# Recognition of a Saprospira DUF7793 protein by a nanobody

The target was a DUF7793 domain-containing protein from Saprospira, possibly a single domain of a longer chain. The binding site comprised its acidic N-terminal segment, the adjoining β-strands and parts of nearby helices.

Target sequence: MDELQKLGETQNSVFFLSVDGIIYIKTVNSMPLTKEVMQENFELVQKISLDLGRPLKVFAESSKMQRLNRCAREYMRSEEAKSYDQYVVGSALLTPNQLSKMLGNFIIGLRKQARPIKVFTNEVAALDWLKAL

Starting nanobody, with both chains numbered sequentially rather than by an antibody scheme: QVQLQESGGGLVQPGGSLRLSCAASGLTSNRGEMSWYRQAPGKERELVATTLGLLGSAQYADSVKGRFTISRDNAKNTVSLQMNSLKPEDTAVYYCNLKRYYRYEEYNYWGQGTQVTVSS

Co-folded model of the target and the binder:
């Protein structure tokens, strides 16, 4: 049984905890990924990490393409955004197809990552990779 | 089979207090969200208070903040609602709710409700 415990939500995502201790982040709409939405999501990651007393293994599922505006791309490179890396062990990003995977890898490459981030099109592979971290 | 049973409703004068209790049975885990909703005659059911299980801070409707307190006993799978400074506007049937998630799908369980009447 894949029972999840809902932990909270943001304007574009819902956060859950699995029995295995993985944080599932499900994108629930296709609104643009603005700086403000990114900040809200990062703040919820921080809150969950502090409440659980550990950095998080994150499984992010986005079946819908989200656009980053210029402000959001600039924010991703900021010291504020990088400061949230301490709350994450690593992240697996599940994308629906190879094109989305290529775009995800391009976005990841916009800055040097302090923690492992990997893009997948296969859920089992993503979860297995996360469990091995 | 999950079952929710509310208790503690009744008739009370304005300014009085009541404590509602909800016992959940048939649960295999304590992972769900437990909440109280209410429905006054001719109105839609509205959220009154909720506690998020594992990370459990309480959230309240604006109309009850400072007067109502939700608490949860995870070991007994019981949620309570302490209602103080009751007003005639609080008159409603109060329902216990449990939300569980299997993957991203939400499953709702409801009790049968308990009547709260605030009247002189």
């Amino acid at each position: 049984m894949d029972e999840l415990q809902k932990l909270g939500e943001t304007q574009n995502s819902v956060f859950f905890l699995s029995v295995d201790g993985i944080i599932y982040i499900k994108t629930v709409n296709s609104m643009p990924l603005t700086k403000e939405v990114m900040q809200e999501n990062f703040e919820l990651v921080q809150k969950i990490s502090l409440d659980l007393g550990r950095p998080l293994k994150v499984f992010a599922e986005s079946s819908k393409m989200q656009r980053l505006n210029r402000c959001a791309r600039e924010y991703m490179r900021s010291e504020e955004a990088k400061s949230y890396d301490q709350y994450v062990v690593g992240s697996a990003l599940l994308t629906p197809n190879q094109l989305s995977k290529m775009l995800g890898n391009f976005i990841i490459g916009l800055r040097k990552q302090a923690r492992p981030i990997k893009v997948f099109t296969n859920e089992v592979a993503a979860l297995d990779w996360l469990k091995a971290l | 089979q999950v079952q929710l049973q509310e208790s503690g409703g009744g008739l009370v004068q304005p300014g009085g207090s009541l404590r509602l209790s909800c016992a959940a049975s048939g649960l295999t885990s304590n992972r769900g969200e437990m909440s109280w909703y209410r429905q006054a005659p001719g109105k839609e059911r509205e959220l009154v208070a909720t506690t998020l299980g594992l990370l459990g801070s309480a959230q309240y409707a604006d109309s009850v903040k400072g007067r109502f307190t939700i608490s949860r006993d995870n070991a007994k799978n019981t949620v309570s609602l302490q209602m103080n400074s009751l007003k005639p506007e609080d008159t409603a049937v109060y329902y216990c709710n449990l939300k569980r998630y299997y993957r991203y799908e939400e499953y709702n369980y409801w009790g049968q409700g308990t009547q709260v009447t605030v009247s002189s």

In the starting complex, Ser29 and Arg31 of the nanobody's CDR1 and Arg100 and Tyr102 of its CDR3 surrounded target Glu3. Binder Tyr101 and Tyr104 lay against target Leu4 and Phe16, while CDR2 reached target Gln5, Leu7 and Leu52.

All structures and binding effects were computed, not measured. Each trial mutated the incumbent, the best design up to that point, and was compared with it.

## CDR1 and CDR2 beside target Gln5

Trial 1 introduced Gly53Arg in CDR2, where the glycine had only grazed target Gln5. The variant was predicted to bind better and became the incumbent. Arg53 lay against Gln5 and hydrogen-bonded to it, suggesting that a long polar side chain could span a gap that glycine left open.

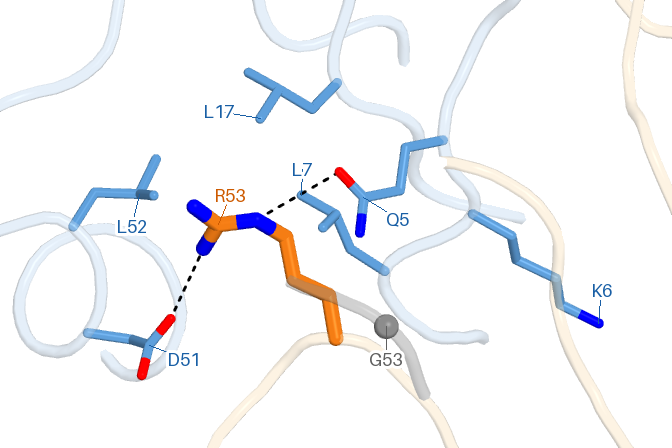
Gly53Arg, with the old residue in gray, the new side chain in orange and target Gln5, Lys6, Leu7, Leu17, Asp51 and Leu52 in blue. Dashes in these pictures mark polar contacts in a single prediction; a bond that most other predictions lack is treated as absent in the text.

In trial 2, Asn30Asp altered a CDR1 residue that had no consistent contact with the target. Predicted binding was about the same, and the incumbent stayed. The aspartate found no partner either, so its charge was probably too remote to matter.

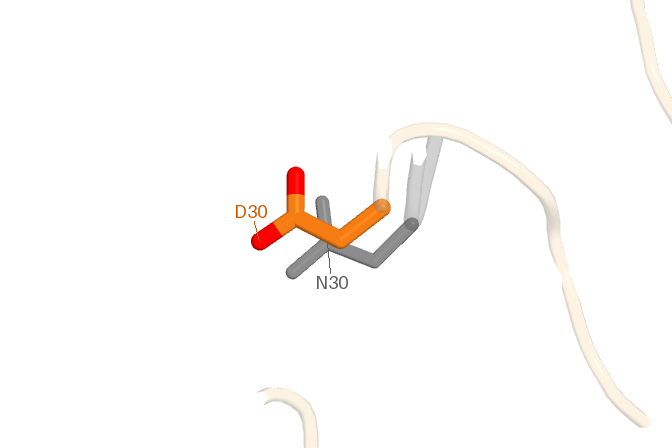
Asn30Asp, with no target residue near enough to be drawn.

Trial 3 combined Arg53Gly/Tyr102Phe, reverting the arginine that bonded to target Gln5 and removing the hydroxyl from a CDR3 ring that rested on target Met1 and Glu3. The pair was computed to be roughly neutral and was not kept. Gly53 again made only glancing contact with Gln5, while Phe102 retained both of the tyrosine's partners. These contacts did not explain why giving up the arginine carried no net cost.

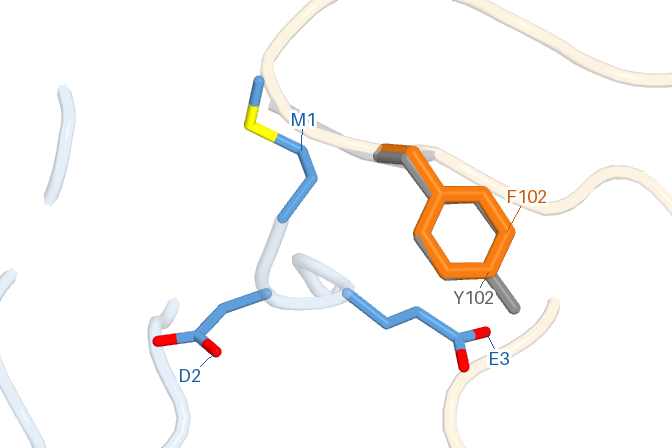
Tyr102Phe beside target Met1, Asp2 and Glu3.

Trial 4 made Arg31Lys in CDR1, where the arginine had lain across target Glu3, Gln5 and Val19. Predicted binding hardly moved, and Arg31 remained. Lysine kept the contacts with Glu3 and Gln5, which implied that another long cationic side chain could serve and that the Val19 contact was dispensable.

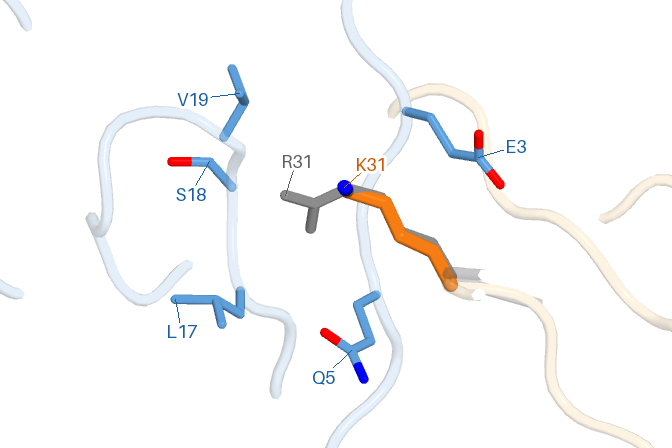
Arg31Lys among target Glu3, Gln5, Leu17, Ser18 and Val19.

## Around target Glu3 and along CDR2

Arg100Phe, in trial 5, replaced the CDR3 arginine that formed a salt bridge with target Glu3. This design was predicted to bind far more weakly and was discarded. It could not be placed reliably on the target, so no new contacts could be described. A phenyl ring cannot pair with a carboxylate as arginine does, making the missing salt bridge a likely cause.

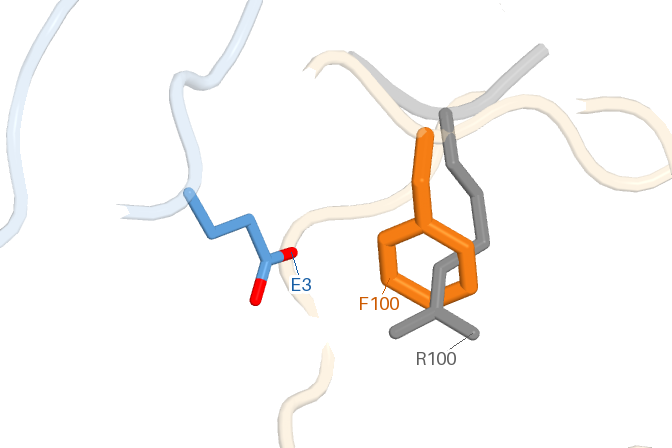
Arg100Phe and target Glu3.

Trial 6 tested Arg53Lys at the CDR2 position that lay against target Gln5 and hydrogen-bonded to it. The variant was predicted to bind about equally well, leaving the incumbent in place. Lysine preserved the packing without the hydrogen bond, so that bond was probably not essential.

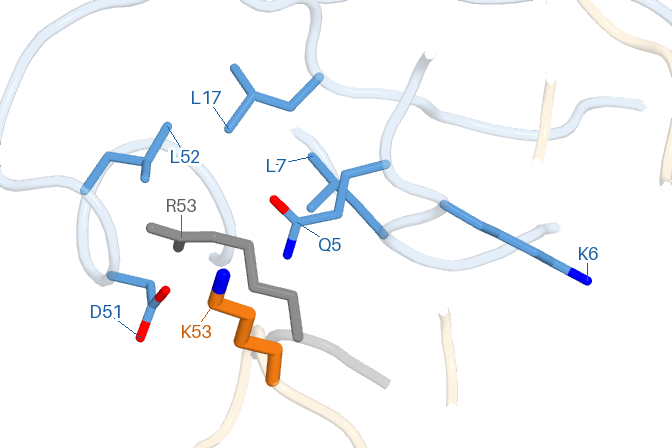
Arg53Lys near target Gln5, Lys6, Leu7 and Asp51.

In trial 7, Gly32Ala added a methyl group to a CDR1 residue that only brushed target Glu3. The mutation was computed to be favorable and joined Arg53 in the incumbent. Alanine touched Glu3 just as lightly, but binder Leu55 in CDR2 gained a backbone hydrogen bond to target Lys47. Because alanine allows fewer backbone conformations than glycine, the benefit may have come indirectly, through the seating of the loops.

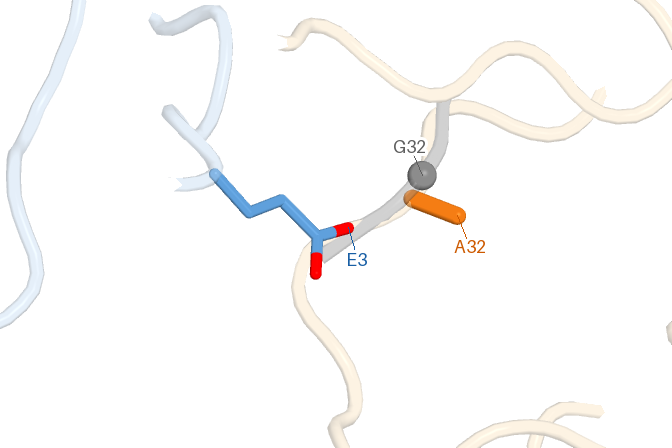
Gly32Ala and target Glu3.

Trial 8 applied Ala58Arg/Tyr102Phe. Ala58 in CDR2 had no regular partner, while Tyr102 in CDR3 now lay against target Asp2 and Glu3. The double mutant was predicted to bind more tightly, and both mutations were carried forward.

Arg58 just reached target Glu9 and Glu40, and Phe102 settled on target Met1 and Glu3. Meanwhile, binder Arg53 lost its packing against target Leu7, and binder Leu54 and Leu55 lost their packing and hydrogen bond, respectively, with target Lys47. Attraction between the new arginine and the glutamates was a plausible source of the gain, but this trial alone could not separate the two mutations.

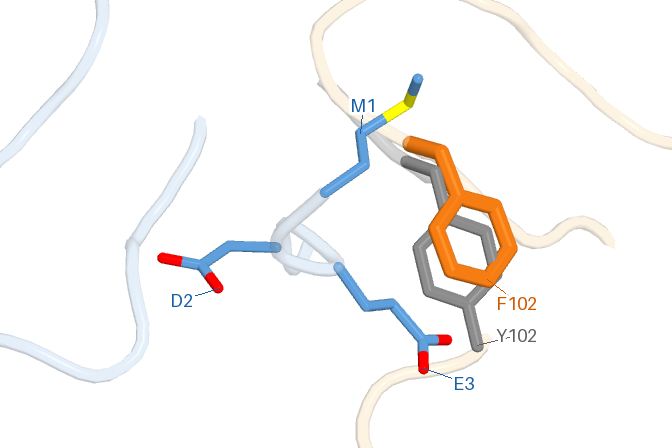
The Tyr102Phe member of the pair, with target Met1, Asp2 and Glu3.

Trial 9 made Ser29Arg in CDR1, where the serine had hydrogen-bonded to target Glu3. The mutation was computed to be strongly unfavorable and was dropped. Arg29 merely skimmed target Val19. Binder Arg31 also lost its hydrogen bond to the Glu3 backbone, and binder Leu52 its packing against target Lys6. Although its charge complemented Glu3, arginine was probably too large for a place suited to a short hydrogen-bond donor.

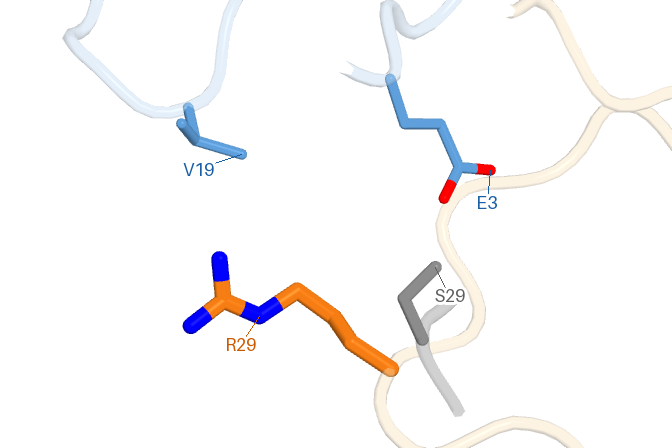
Ser29Arg with target Glu3 and Val19.

## The target's first strand and the neighboring helix

In trial 10, Leu52Glu/Arg53Asn changed adjacent CDR2 residues. Binder Leu52 had rested on target Lys6, and Arg53 by now formed a salt bridge with target Asp51. The variant was predicted to bind far worse, so neither mutation was retained.

Glu52 made no lasting contact, even with the lysine, and Asn53 only grazed target Leu7. The loop's other contacts shifted: binder Leu54 moved from target Asp51 to target Leu52, while binder Leu55 gained packing against target Leu7 and a backbone hydrogen bond to target Lys47. These gains apparently did not make up for the lost packing and ion pair, though neither mutation could be singled out.

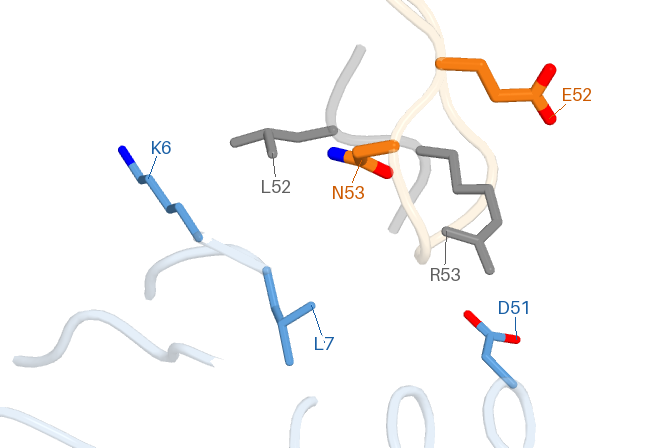
Leu52Glu/Arg53Asn beside target Lys6, Leu7 and Asp51.

Glu33Asp, in trial 11, shortened a CDR1 side chain that lightly touched target Lys6. Predicted binding became much weaker, and Glu33 stayed. Aspartate touched Lys6 in the same marginal way, so the contacts offered no explanation for so large an effect.

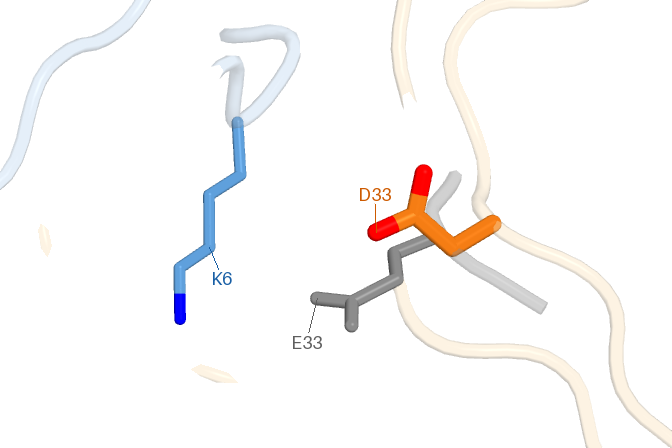
Glu33Asp and target Lys6.

Trial 12 introduced Leu55Tyr in CDR2, where the leucine had made slight contact with target Gly8 and Glu9. The variant was predicted to bind worse and was set aside. Tyr55 nevertheless formed a main-chain hydrogen bond with Glu9 and lay against target Leu44 and Lys47. Accommodating the larger ring may have carried a cost, but none was evident from the contacts.

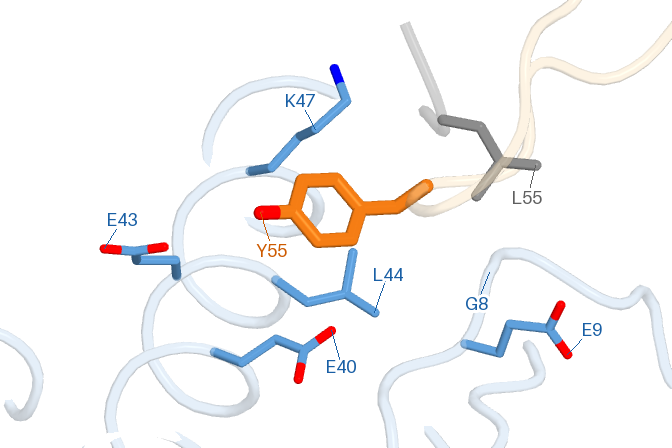
Leu55Tyr among target Gly8, Glu9, Glu40, Glu43, Leu44 and Lys47.

## CDR3 and the target's N-terminus

Trial 13 made Arg100Asn, replacing the arginine that both lay against target Glu3 and paired with its charge. Much weaker binding was predicted, and the incumbent was unchanged. Asn100 scarcely reached Glu3. Binder Arg31 also lost its hydrogen bond to the Glu3 backbone, and binder Arg53 its salt bridge with target Asp51. A short neutral amide seemed unable to replace an ion pair that may also have helped hold the other loops in position.

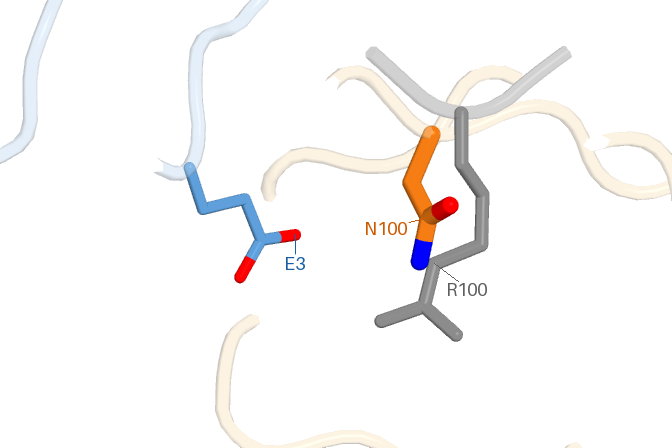
Arg100Asn and target Glu3.

In trial 14, Arg100Glu reversed the charge on the binder's side of the same salt bridge. The mutation was computed to be highly unfavorable and was not adopted. Glu100 placed its carboxylate close to that of target Glu3, presumably turning attraction into repulsion. Together, the aromatic, neutral polar and acidic replacements pointed to a need for arginine's charge and reach.

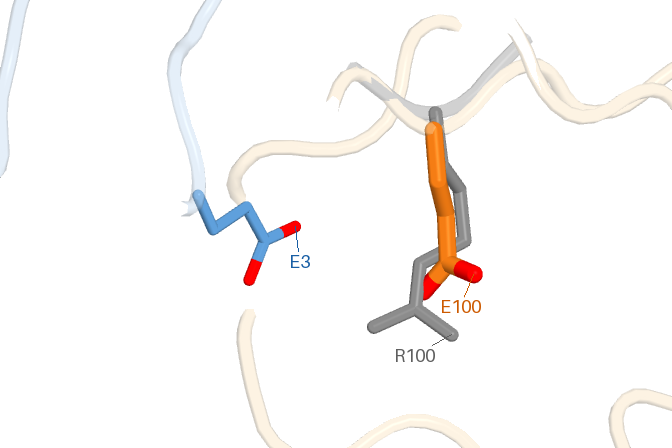
Arg100Glu and target Glu3.

Trial 15 tested Phe102His at the CDR3 ring that lay on target Met1 and Glu3. The design was predicted to bind far worse and was discarded. Histidine made only slight contact with target Asp2, and the bonds from binder Arg31 to the target's Glu3 backbone and from binder Arg53 to target Asp51 were again lost. The smaller, more polar ring probably made a poorer partner for methionine and the aliphatic part of glutamate.

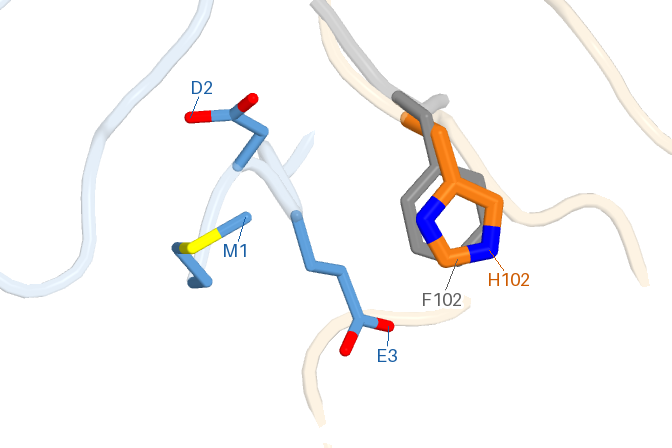
Phe102His beside target Met1, Asp2 and Glu3.

Phe102Tyr, in trial 16, restored the hydroxyl to the same ring against target Met1 and Glu3. Computed binding was essentially unchanged, and Phe102 remained. Tyrosine kept both contacts, suggesting that the six-membered ring mattered and the hydroxyl did not. This also pointed to Ala58Arg as the likelier source of the gain in trial 8.

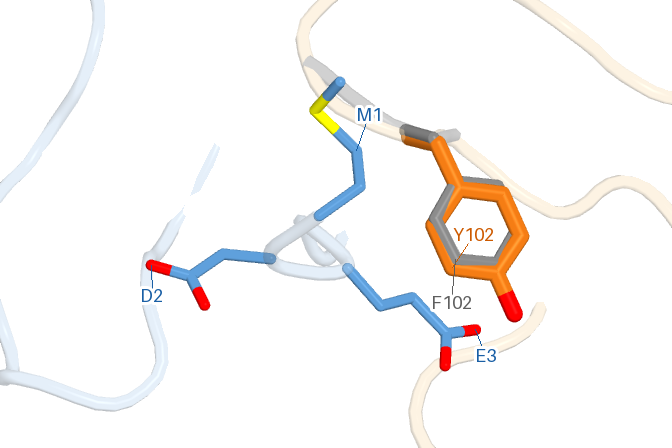
Phe102Tyr beside target Met1, Asp2 and Glu3.

Trial 17 combined Arg100Tyr/Tyr101Glu in CDR3. Arg100 had formed the salt bridge with target Glu3, while Tyr101 had made a main-chain hydrogen bond with target Leu4 and nestled against target Leu4, Lys6 and Phe16. The pair was computed to be very unfavorable and was not kept. No reliable bound arrangement emerged. Losing Arg100 could have sufficed, given its earlier replacements, so the separate cost of Tyr101Glu remained unknown.

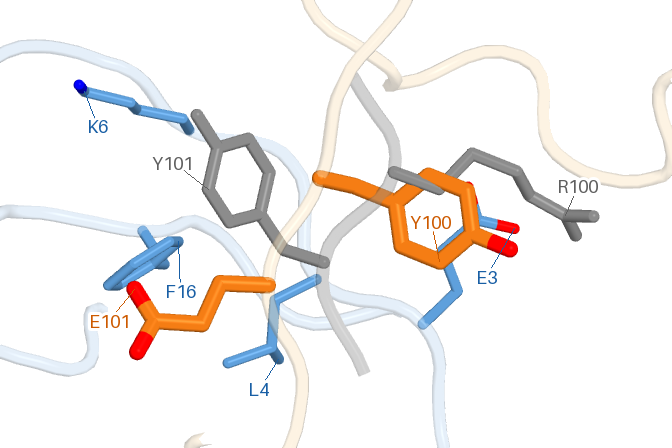
Arg100Tyr/Tyr101Glu laid onto the incumbent's pose, with target Glu3, Leu4, Lys6 and Phe16.

## The interface as a whole

The best design was the one from trial 8, carrying Gly32Ala/Gly53Arg/Ala58Arg/Tyr102Phe. It was predicted to bind far better than the starting nanobody, and its interface was modelled with confidence.

Final sequence: QVQLQESGGGLVQPGGSLRLSCAASGLTSNRAEMSWYRQAPGKERELVATTLRLLGSRQYADSVKGRFTISRDNAKNTVSLQMNSLKPEDTAVYYCNLKRYFRYEEYNYWGQGTQVTVSS

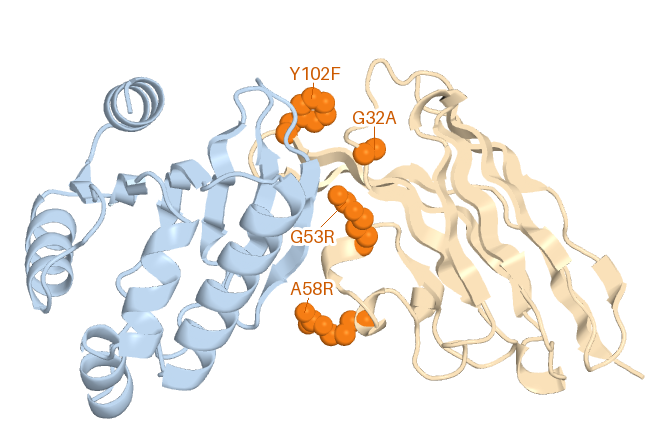
The final complex, with the target in pale blue, the binder in pale orange and the side chains that differ from the start as orange spheres.

The predictions favored a binder that enclosed target Glu3, with a small hydrogen-bond donor at position 29, arginine or lysine at 31, arginine at 100, and phenylalanine or tyrosine at 102. Beside this cluster, binder Tyr101 and Tyr104 covered target Leu4 and Phe16, and binder Arg103 paired with target Glu61 and Glu123. These three binder residues appeared to support the interface, although none was mutated alone.

Elsewhere on the binder, the predictions favored alanine over glycine at 32, glutamate over aspartate at 33, and a CDR2 that combined leucines at 52 and 55 with long cationic side chains at 53 and, probably, 58. They disfavored replacing Arg100, putting arginine at 29, histidine at 102 or tyrosine at 55, and combining glutamate at 52 with asparagine at 53. Positive charge appeared to suit this acidic site, but only where the side chain also fitted.